# Antibody Fv substitutions against Mini-ribonuclease 3

The target is Mini-ribonuclease 3, an RNA-processing enzyme, from the Terrabacteria group. The sequence used may cover only one domain.

Target sequence: MNPLECNGRTLAFLGDAVWSLAVRDFLVQEGQGKGKMLQKLSISYVSAKSQARFYSLLHEESFFTEEEEATYRRGRNGNTGSVPNNTDVVTYRMSTGFEAILGALYLENNQERIRQIWDKVRTL

Starting Fv: VH: EVQLVESGAEVKKPGSSVKVSCKASGDGFLILIISWVRQAPGQGLEWMGGIFTGFSKTNYAQKFQGRVTITADESTSTAYMELSSLRSEDTAVYYCARELRLGFPGEIRDAFLLVWGQGTTVTVSS VL: QSALTQPASVSGSLGQSVTISCTGSSSNLGGGYFASWYQQHPGKAPNLMIYDSNRASGVSNRFSGSKSGNTASLTISGLQAEDEADYYCSSSAGGKQIVFGGGTKLTVL

This is the structural model for those sequences.
Amino acid sequence: MNPLECNGRTLAFLGDAVWSLAVRDFLVQEGQGKGKMLQKLSISYVSAKSQARFYSLLHEESFFTEEEEATYRRGRNGNTGSVPNNTDVVTYRMSTGFEAILGALYLENNQERIRQIWDKVRTL
Amino acid sequence: EVQLVESGAEVKKPGSSVKVSCKASGDGFLILIISWVRQAPGQGLEWMGGIFTGFSKTNYAQKFQGRVTITADESTSTAYMELSSLRSEDTAVYYCARELRLGFPGEIRDAFLLVWGQGTTVTVSS
Amino acid sequence: QSALTQPASVSGSLGQSVTISCTGSSSNLGGGYFASWYQQHPGKAPNLMIYDSNRASGVSNRFSGSKSGNTASLTISGLQAEDEADYYCSSSAGGKQIVFGGGTKLTVL
């Protein structure tokens, strides 16, 4: 499927699952099935605050391609749900942009690039 | 950007124990993996073990199994390595390091030591 | 008796290149695990330089890493005086272990 045929919100919907799989696989293997801590520890990777931070740091390193940055903007500029304060809105939009990159890469079957992003985030 | 600061130098007698601390700065202590590596004078690096702090899950090198205990305290963001039944051969600099384990689902997990503490000199002498 | 084998020493002249080898076995590098490389100046903690073929943050592009089979290589180009240090390779091994090479002393002539 061509990612350009999807809006940024749809790409982020898929990217959320792509990212979550990598996080859950890692934590399950490290924790050997201890379910109680899995959810708490996953917040460090899947929360909007964390994902916004990941995008910001990788952007400052020029880690993303021009195409990936364009995809980020499509996710960031889509509609968001109601947010009580401005910091939450900006953070949420950035996390959606980050997830849109992953969703697009998945539709392109570019597993190697998804792996590179995952590995790079782990060094942050 | 995690920084690791270790406790000060120790002088110990044979047969006693030493407990070295490693305080992590920054957020995310519970997702850190802290490894311990020692280096005897004039010798190479030797991995002792590590802990995934959030699970309190330890993994030890076979050589140190039974003598080393690695723990973590979330409230102080501090990991500890305790080495018991000390001998003169245990005289070394003891480093803590942030271990990363990489690997995408279906891939081999690879580890390396991204950030190192400054080292703690432990001298065992009678 | 290091799990990974490195030469005890290597030397090179200013501006030249040197390569440090690191040879493992099927339980580590030969089993598909990548190498990492650490630089240690006297009296200092080791610093991560390379993991797989990636440079750690702040590491000069004069440093590069590669691997073929169970042998990894660290190449340092354009040698500078501050490159004089000990270099250690490392790898994961089966059973969630980490192993080190014995270290290589680099002398810059």
């Amino acid at each position: 499927m061509n990612p350009l045929e999807c809006n940024g919100r749809t790409l982020a919907f898929l990217g959320d699952a792509v990212w979550s799989l990598a996080v859950r696989d890692f934590l399950v293997q490290e924790g050997q099935g201890k379910g109680k801590m899995l959810q708490k520890l996953s917040i460090s990777y899947v929360s909007a605050k964390s994902q916004a931070r990941f995008y910001s740091l990788l952007h400052e390193e020029s880690f993303f391609t021009e195409e990936e940055e364009a995809t980020y903007r499509r996710g960031r500029n889509g509609n968001t749900g109601s947010v009580p304060n401005n910091t939450d809105v900006v953070t949420y939009r950035m996390s959606t942009g980050f997830e849109a990159i992953l969703g697009a890469l998945y539709l392109e079957n570019n597993q190697e690039r998804i792996r590179q992003i995952w590995d790079k985030v782990r060094t942050l | 950007e995690v920084q690791l600061v270790e406790s000060g130098a120790e002088v110990k007698k044979p047969g006693s124990s030493v407990k070295v601390s490693c305080k992590a700065s920054g957020d995310g202590f519970l997702i850190l993996i802290i490894s311990w590596v020692r280096q005897a004078p004039g010798q190479g690096l030797e991995w002792m073990g590590g802990i995934f702090t959030g699970f309190s899950k330890t993994n030890y090198a076979q050589k140190f199994q039974g003598r080393v205990t690695i723990t973590a305290d979330e409230s102080t963001s501090t990991a500890y390595m305790e080495l018991s039944s000390l001998r003169s051969e245990d005289t070394a600099v003891y480093y803590c390091a942030r271990e990363l384990r990489l690997g995408f689902p279906g891939e081999i997990r690879d580890a390396f030591l991204l950030v190192w503490g400054q080292g703690t000199t432990v001298t065992v002498s009678s | 008796q290091s799990a990974l084998t490195q030469p005890a020493s290597v030397s090179g002249s200013l501006g030249q290149s040197v390569t440090i080898s690191c040879t493992g076995s099927s339980s580590n590098l030969g089993g598909g695990y990548f190498a990492s490389w650490y630089q240690q100046h006297p009296g200092k903690a080791p610093n991560l330089m390379i993991y797989d073929s990636n440079r750690a943050s702040g590491v000069s592009n004069r440093f590069s890493g590669s691997k073929s089979g169970n042998t990894a290589s660290l190449t340092i180009s354009g040698l500078q005086a501050e490159d004089e240090a000990d270099y250690y390779c490392s790898s994961s091994a089966g059973g969630k272990q980490i192993v080190f090479g014995g270290g290589t002393k680099l002398t810059v002539l």

The site is mostly helical. It comprises target residues between L21 and Y45, including loop residues Q32 and K34, along with R53 and a C-terminal patch between Q111 and L124. The starting Fv meets it mainly through the three heavy-chain CDRs. Numbering is sequential along each chain, and antibody residues are marked heavy or light.

Structures and outcomes alike are computed rather than measured, with a model scoring each predicted interface. Each mutant is made from, and compared with, the best design so far, called the incumbent.

## 1. Heavy G54W

Heavy G54W is far inferior to the starting design by the score and is dropped. This CDR-H2 glycine just grazes target M37 and L41, and with tryptophan the complex cannot be modelled reliably. A bulky ring may not fit where there was no side chain, or the loop may need glycine's backbone freedom.

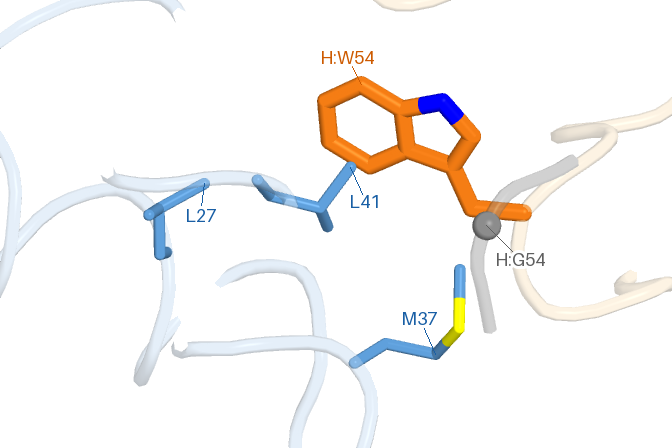
Heavy G54W, with the old residue in gray, the new one in orange and target L27, M37 and L41 in blue. The close-ups each come from a single predicted structure, whose polar contacts are dashed; a bond that most other predictions lack is treated as absent in the text.

## 2. Heavy L114I

Heavy L114I scores about level with the incumbent, which stays. At this CDR-H3 position both leucine and isoleucine rest against target T123, so moving the branch point seems to matter little.

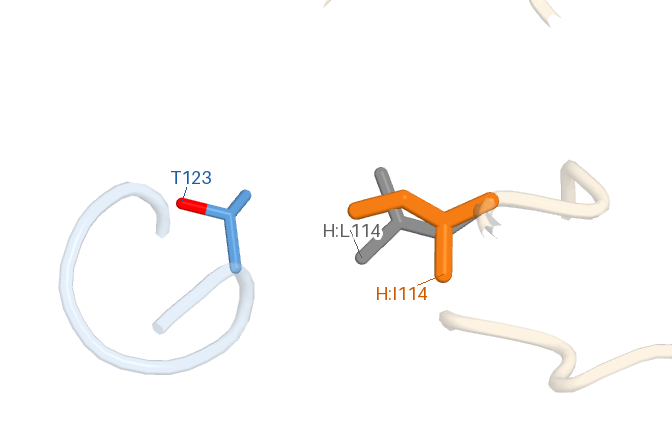
Heavy L114I beside target T123.

## 3. Heavy F55V/light K96S

By the score, heavy F55V/light K96S is far inferior, and neither substitution is kept. Heavy F55, in CDR-H2, nestles among target E30, G31, K34, M37, L38 and L41, while light K96, in CDR-L3, only brushes target Q29 and Q32. The mutant has no dependable placement. Valine is plausibly too small to replace the ring, although the pair does not separate the two effects.

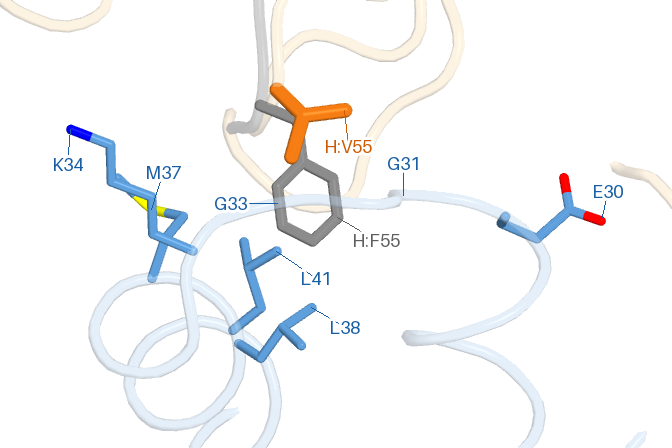
Heavy F55V with target E30, K34, M37, L38 and L41.

## 4. Heavy F55N

Heavy F55N is also far inferior by the score and is discarded. The model finds no convincing arrangement for the complex, so changing this position alone is enough to do harm. A small polar amide is probably a poor substitute for a ring lying against the nonpolar target M37, L38 and L41.

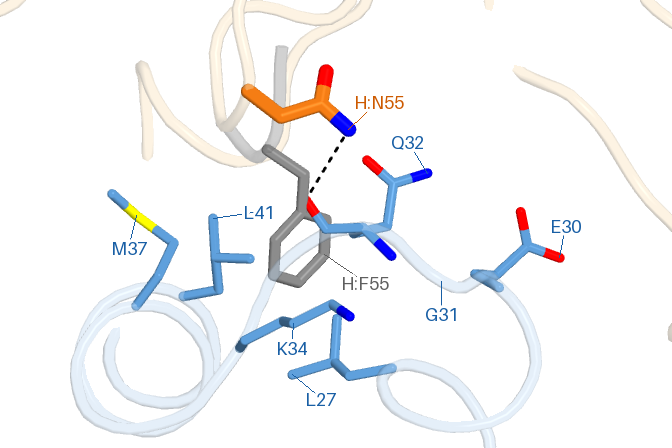
Heavy F55N with target L27, E30, K34, M37 and L41.

## 5. Heavy I31Y

The score rates heavy I31Y inferior, so isoleucine remains. In CDR-H1, it lies against target L41, S44 and Y45. Tyrosine keeps the first two but loses target Y45, which suggests that the long, flat side chain fits this helix surface less well.

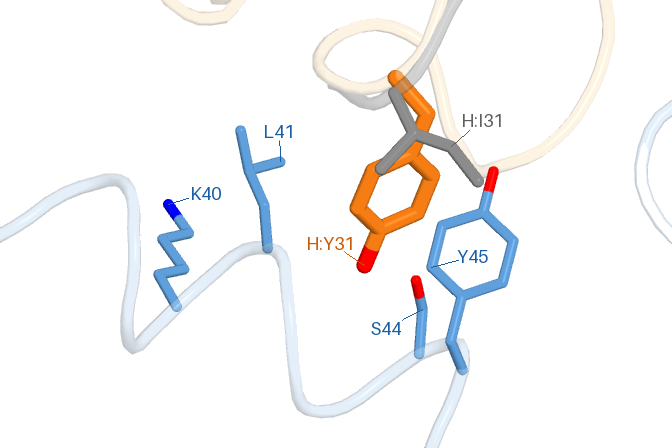
Heavy I31Y near target K40, L41, S44 and Y45.

## 6. Heavy P105A/R109L

Heavy P105A/R109L, both in CDR-H3, leaves the score essentially unchanged and is not adopted. The proline touches target A22 and D25, whereas alanine keeps only D25 and adds a backbone hydrogen bond to it. Leucine gives up the arginine's salt bridge to target D25 and scarcely reaches target E30. The salt bridge from heavy E107 to target R115 also goes. Either these bridges are worth little, or the new hydrogen bond offsets them.

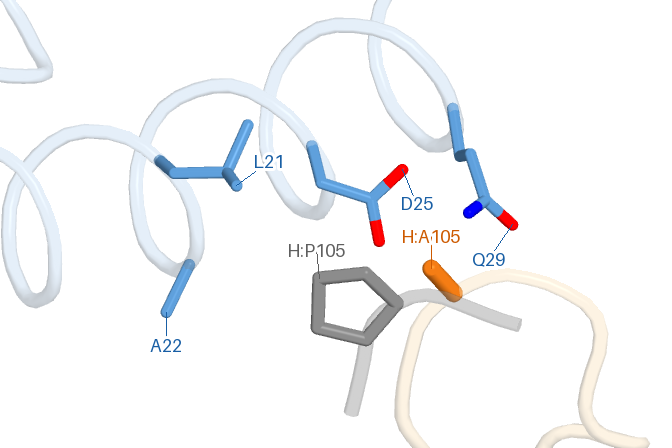
Heavy P105A with target L21, A22, D25 and Q29.

## 7. Heavy L100V

Heavy L100V is superior by the score and becomes the incumbent. Leucine at this CDR-H3 position contacts target R122 and T123, while valine contacts only R122. The contacts do not explain the gain, though a shorter, β-branched residue might seat the loop better.

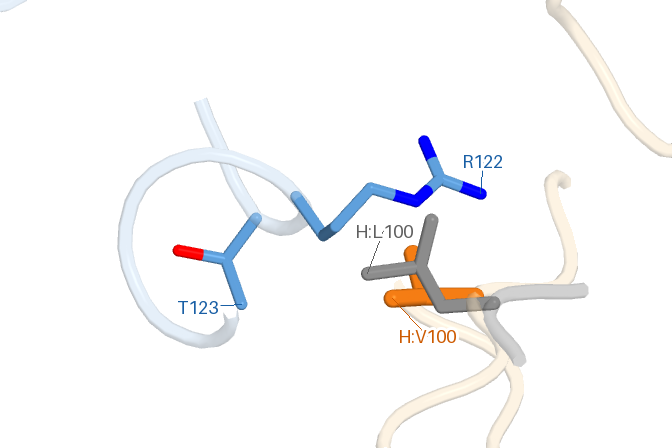
Heavy L100V beside target R122 and T123.

## 8. Heavy R98L

Heavy R98L roughly ties with the incumbent and is not carried forward. This CDR-H3 arginine hydrogen-bonds to the backbone of target R122 and L124, but also sits near the positive charge of R122. Leucine makes no lasting target contact. Losing the bonds and relieving the repulsion may cancel out.

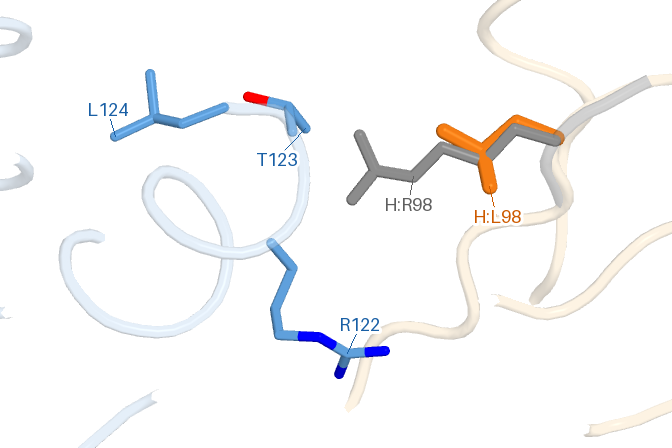
Heavy R98L with target R122, T123 and L124.

## 9. Heavy F52S

The score hardly moves with heavy F52S, and the incumbent stands. The CDR-H2 phenylalanine leans on target F26 and E30, whereas serine has no consistent partner. Also lost are the packing of heavy L30 on target L41, that of heavy R101 on target E30, and a backbone hydrogen bond from heavy G103 to target D119. Why this costs so little is not evident from the contacts.

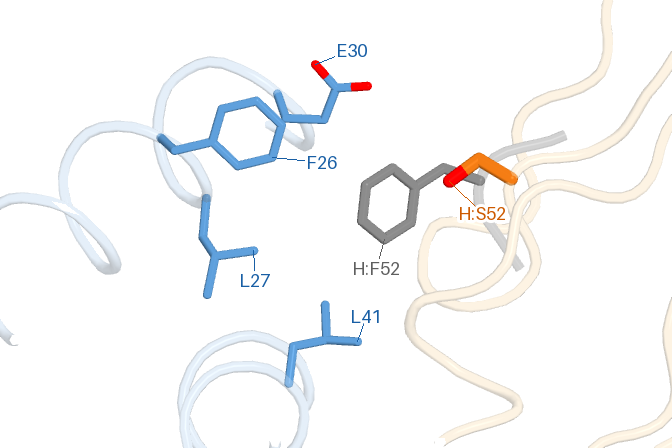
Heavy F52S near target F26, L27, E30 and L41.

## 10. Heavy R101W

Heavy R101W is inferior by the score and is set aside. The CDR-H3 arginine lies along target E30 and forms a salt bridge with it. Tryptophan does neither, making only a backbone hydrogen bond to target R122. The likely cost is the loss of a positive partner for the glutamate.

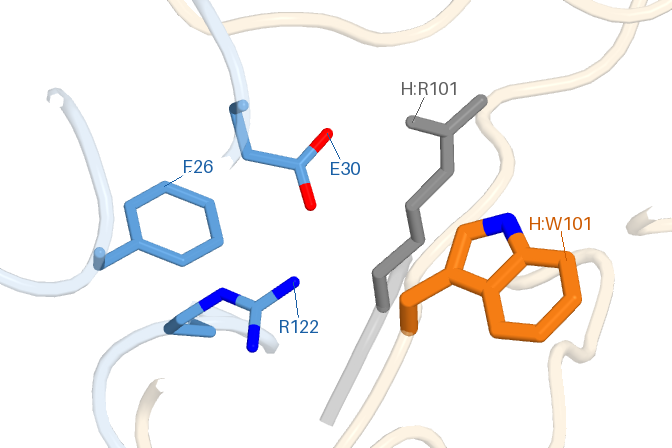
Heavy R101W with target F26, E30 and R122.

## 11. Heavy F55D

With heavy F55D the design is far inferior by the score, so phenylalanine stays. In the incumbent, the ring contacts target L27, E30, G31, K34, M37, L38 and L41. Aspartate instead sits against target G31 and Q32, hydrogen-bonding with the latter. Heavy F52 picks up target L27, G31 and L41, while heavy I31 loses L41. Burying a carboxylate is costly, which may be why it leaves the nonpolar patch, and the neighbouring ring apparently cannot compensate.

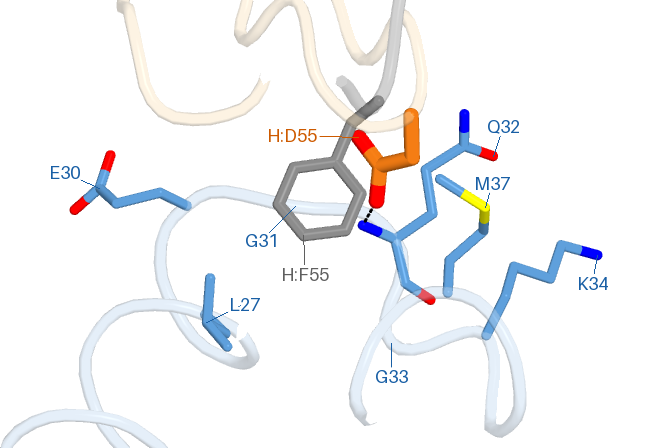
Heavy F55D with target L27, E30, G31, Q32, K34 and M37.

## 12. Heavy I31T/I33V

Heavy I31T/I33V, in CDR-H1, scores on a par with the incumbent and is not retained. Threonine keeps target Y45 but lets go of L41 and S44, and valine loses a marginal contact with target R122. Heavy L30 and R101 also stop packing against target L41 and E30, respectively. Taken with heavy I31Y, this hints that compactness or contact with target Y45 is what counts at heavy 31.

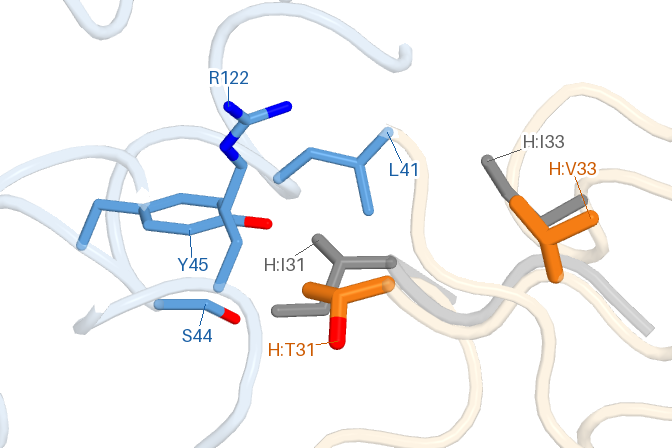
Heavy I31T/I33V with target L41, S44, Y45 and R122.

## 13. Heavy G54I/K57Y

Heavy G54I/K57Y comes out far inferior by the score and is rejected. Both original CDR-H2 residues touch the target only lightly, the glycine at M37 and L41 and the lysine at E30, G31 and Q32. The mutant's position is too uncertain to assign contacts. Given heavy G54W, losing the glycine is the likelier cause, but the tyrosine may contribute.

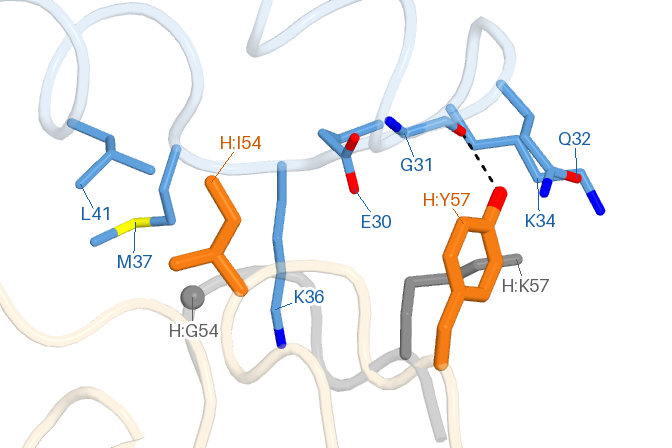
Heavy G54I/K57Y with target E30, G31, Q32, M37 and L41.

## 14. Heavy P105I

By the score, heavy P105I is superior, and it joins heavy L100V in the incumbent. The CDR-H3 proline at this stage touches only target D25, whereas isoleucine spans L21, A22 and D25. Heavy R98 also gains a hydrogen bond to the backbone of target T123. The larger aliphatic side chain probably helps by covering nonpolar helix surface that proline and alanine leave open.

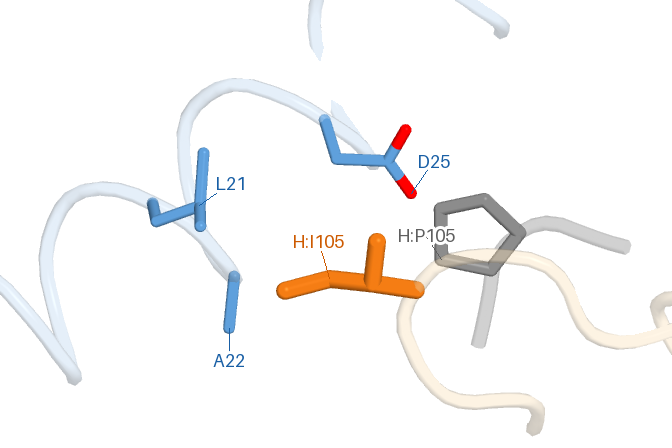
Heavy P105I beside target L21, A22 and D25.

## 15. Heavy G28D/F104Y

Heavy G28D/F104Y is superior by the score, and both substitutions enter the incumbent. In CDR-H1, aspartate hydrogen-bonds to target S44, where glycine has no stable contact. In CDR-H3, tyrosine preserves the ring's packing against target A22, I114, R115 and W118 and adds a hydrogen bond to target Q111. Heavy R98 loses its bond to target T123. Each substitution adds a polar partner, and either or both could account for the gain.

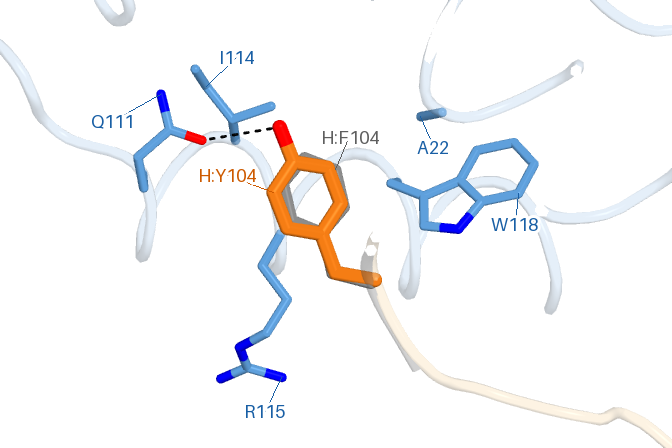
Heavy F104Y with target A22, Q111, I114, R115 and W118.

## 16. Heavy R109Y

Heavy R109Y makes no clear difference to the score, so arginine is kept. In CDR-H3, tyrosine trades the salt bridge with target D25 for a hydrogen bond, still packs against target F26 and also bonds to its backbone. Heavy L102 gains contact with target R122, while heavy G103 loses its backbone bond to target D119. As with heavy P105A/R109L, the charge here appears dispensable.

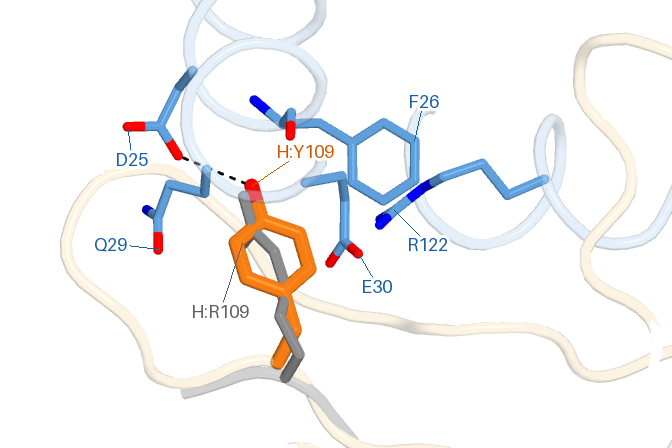
Heavy R109Y with target D25, F26, Q29, E30 and R122.

## The resulting design

The best design carries heavy G28D/L100V/F104Y/P105I and an unchanged light chain. It is far superior to the start by the score, and its interface is predicted with confidence.

Final Fv: VH: EVQLVESGAEVKKPGSSVKVSCKASGDDFLILIISWVRQAPGQGLEWMGGIFTGFSKTNYAQKFQGRVTITADESTSTAYMELSSLRSEDTAVYYCAREVRLGYIGEIRDAFLLVWGQGTTVTVSS VL: QSALTQPASVSGSLGQSVTISCTGSSSNLGGGYFASWYQQHPGKAPNLMIYDSNRASGVSNRFSGSKSGNTASLTISGLQAEDEADYYCSSSAGGKQIVFGGGTKLTVL

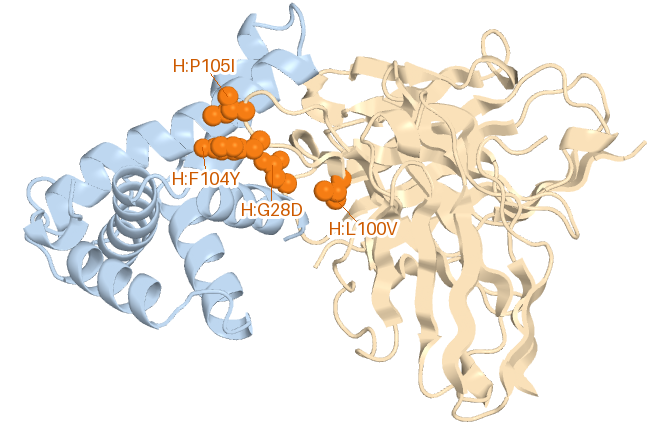
The whole final complex, with the target in pale blue, the Fv in pale orange and the side chains that differ from the start as orange spheres.

## What this target wants from a binder

The predictions favor two aromatic anchors. One is phenylalanine at heavy 55, against target L27, M37, L38 and L41, with glycine beside it at heavy 54. The other is the ring at heavy 104, against target A22, I114, R115 and W118. Tyrosine there also reaches target Q111, and is favored in combination with aspartate at heavy 28, which bonds to target S44.

Around these, the model prefers isoleucine at heavy 105 to cover target L21 and A22, valine at heavy 100, arginine at heavy 101 to pair with target E30, and a compact residue at heavy 31 touching target Y45. Heavy 52, 98, 109 and 114 tolerate the substitutions tried, so a visible contact need not add to predicted affinity.

To preserve predicted binding, avoid bulk at heavy 54, small or polar residues at heavy 55, and large aromatics at heavy 31 or 101.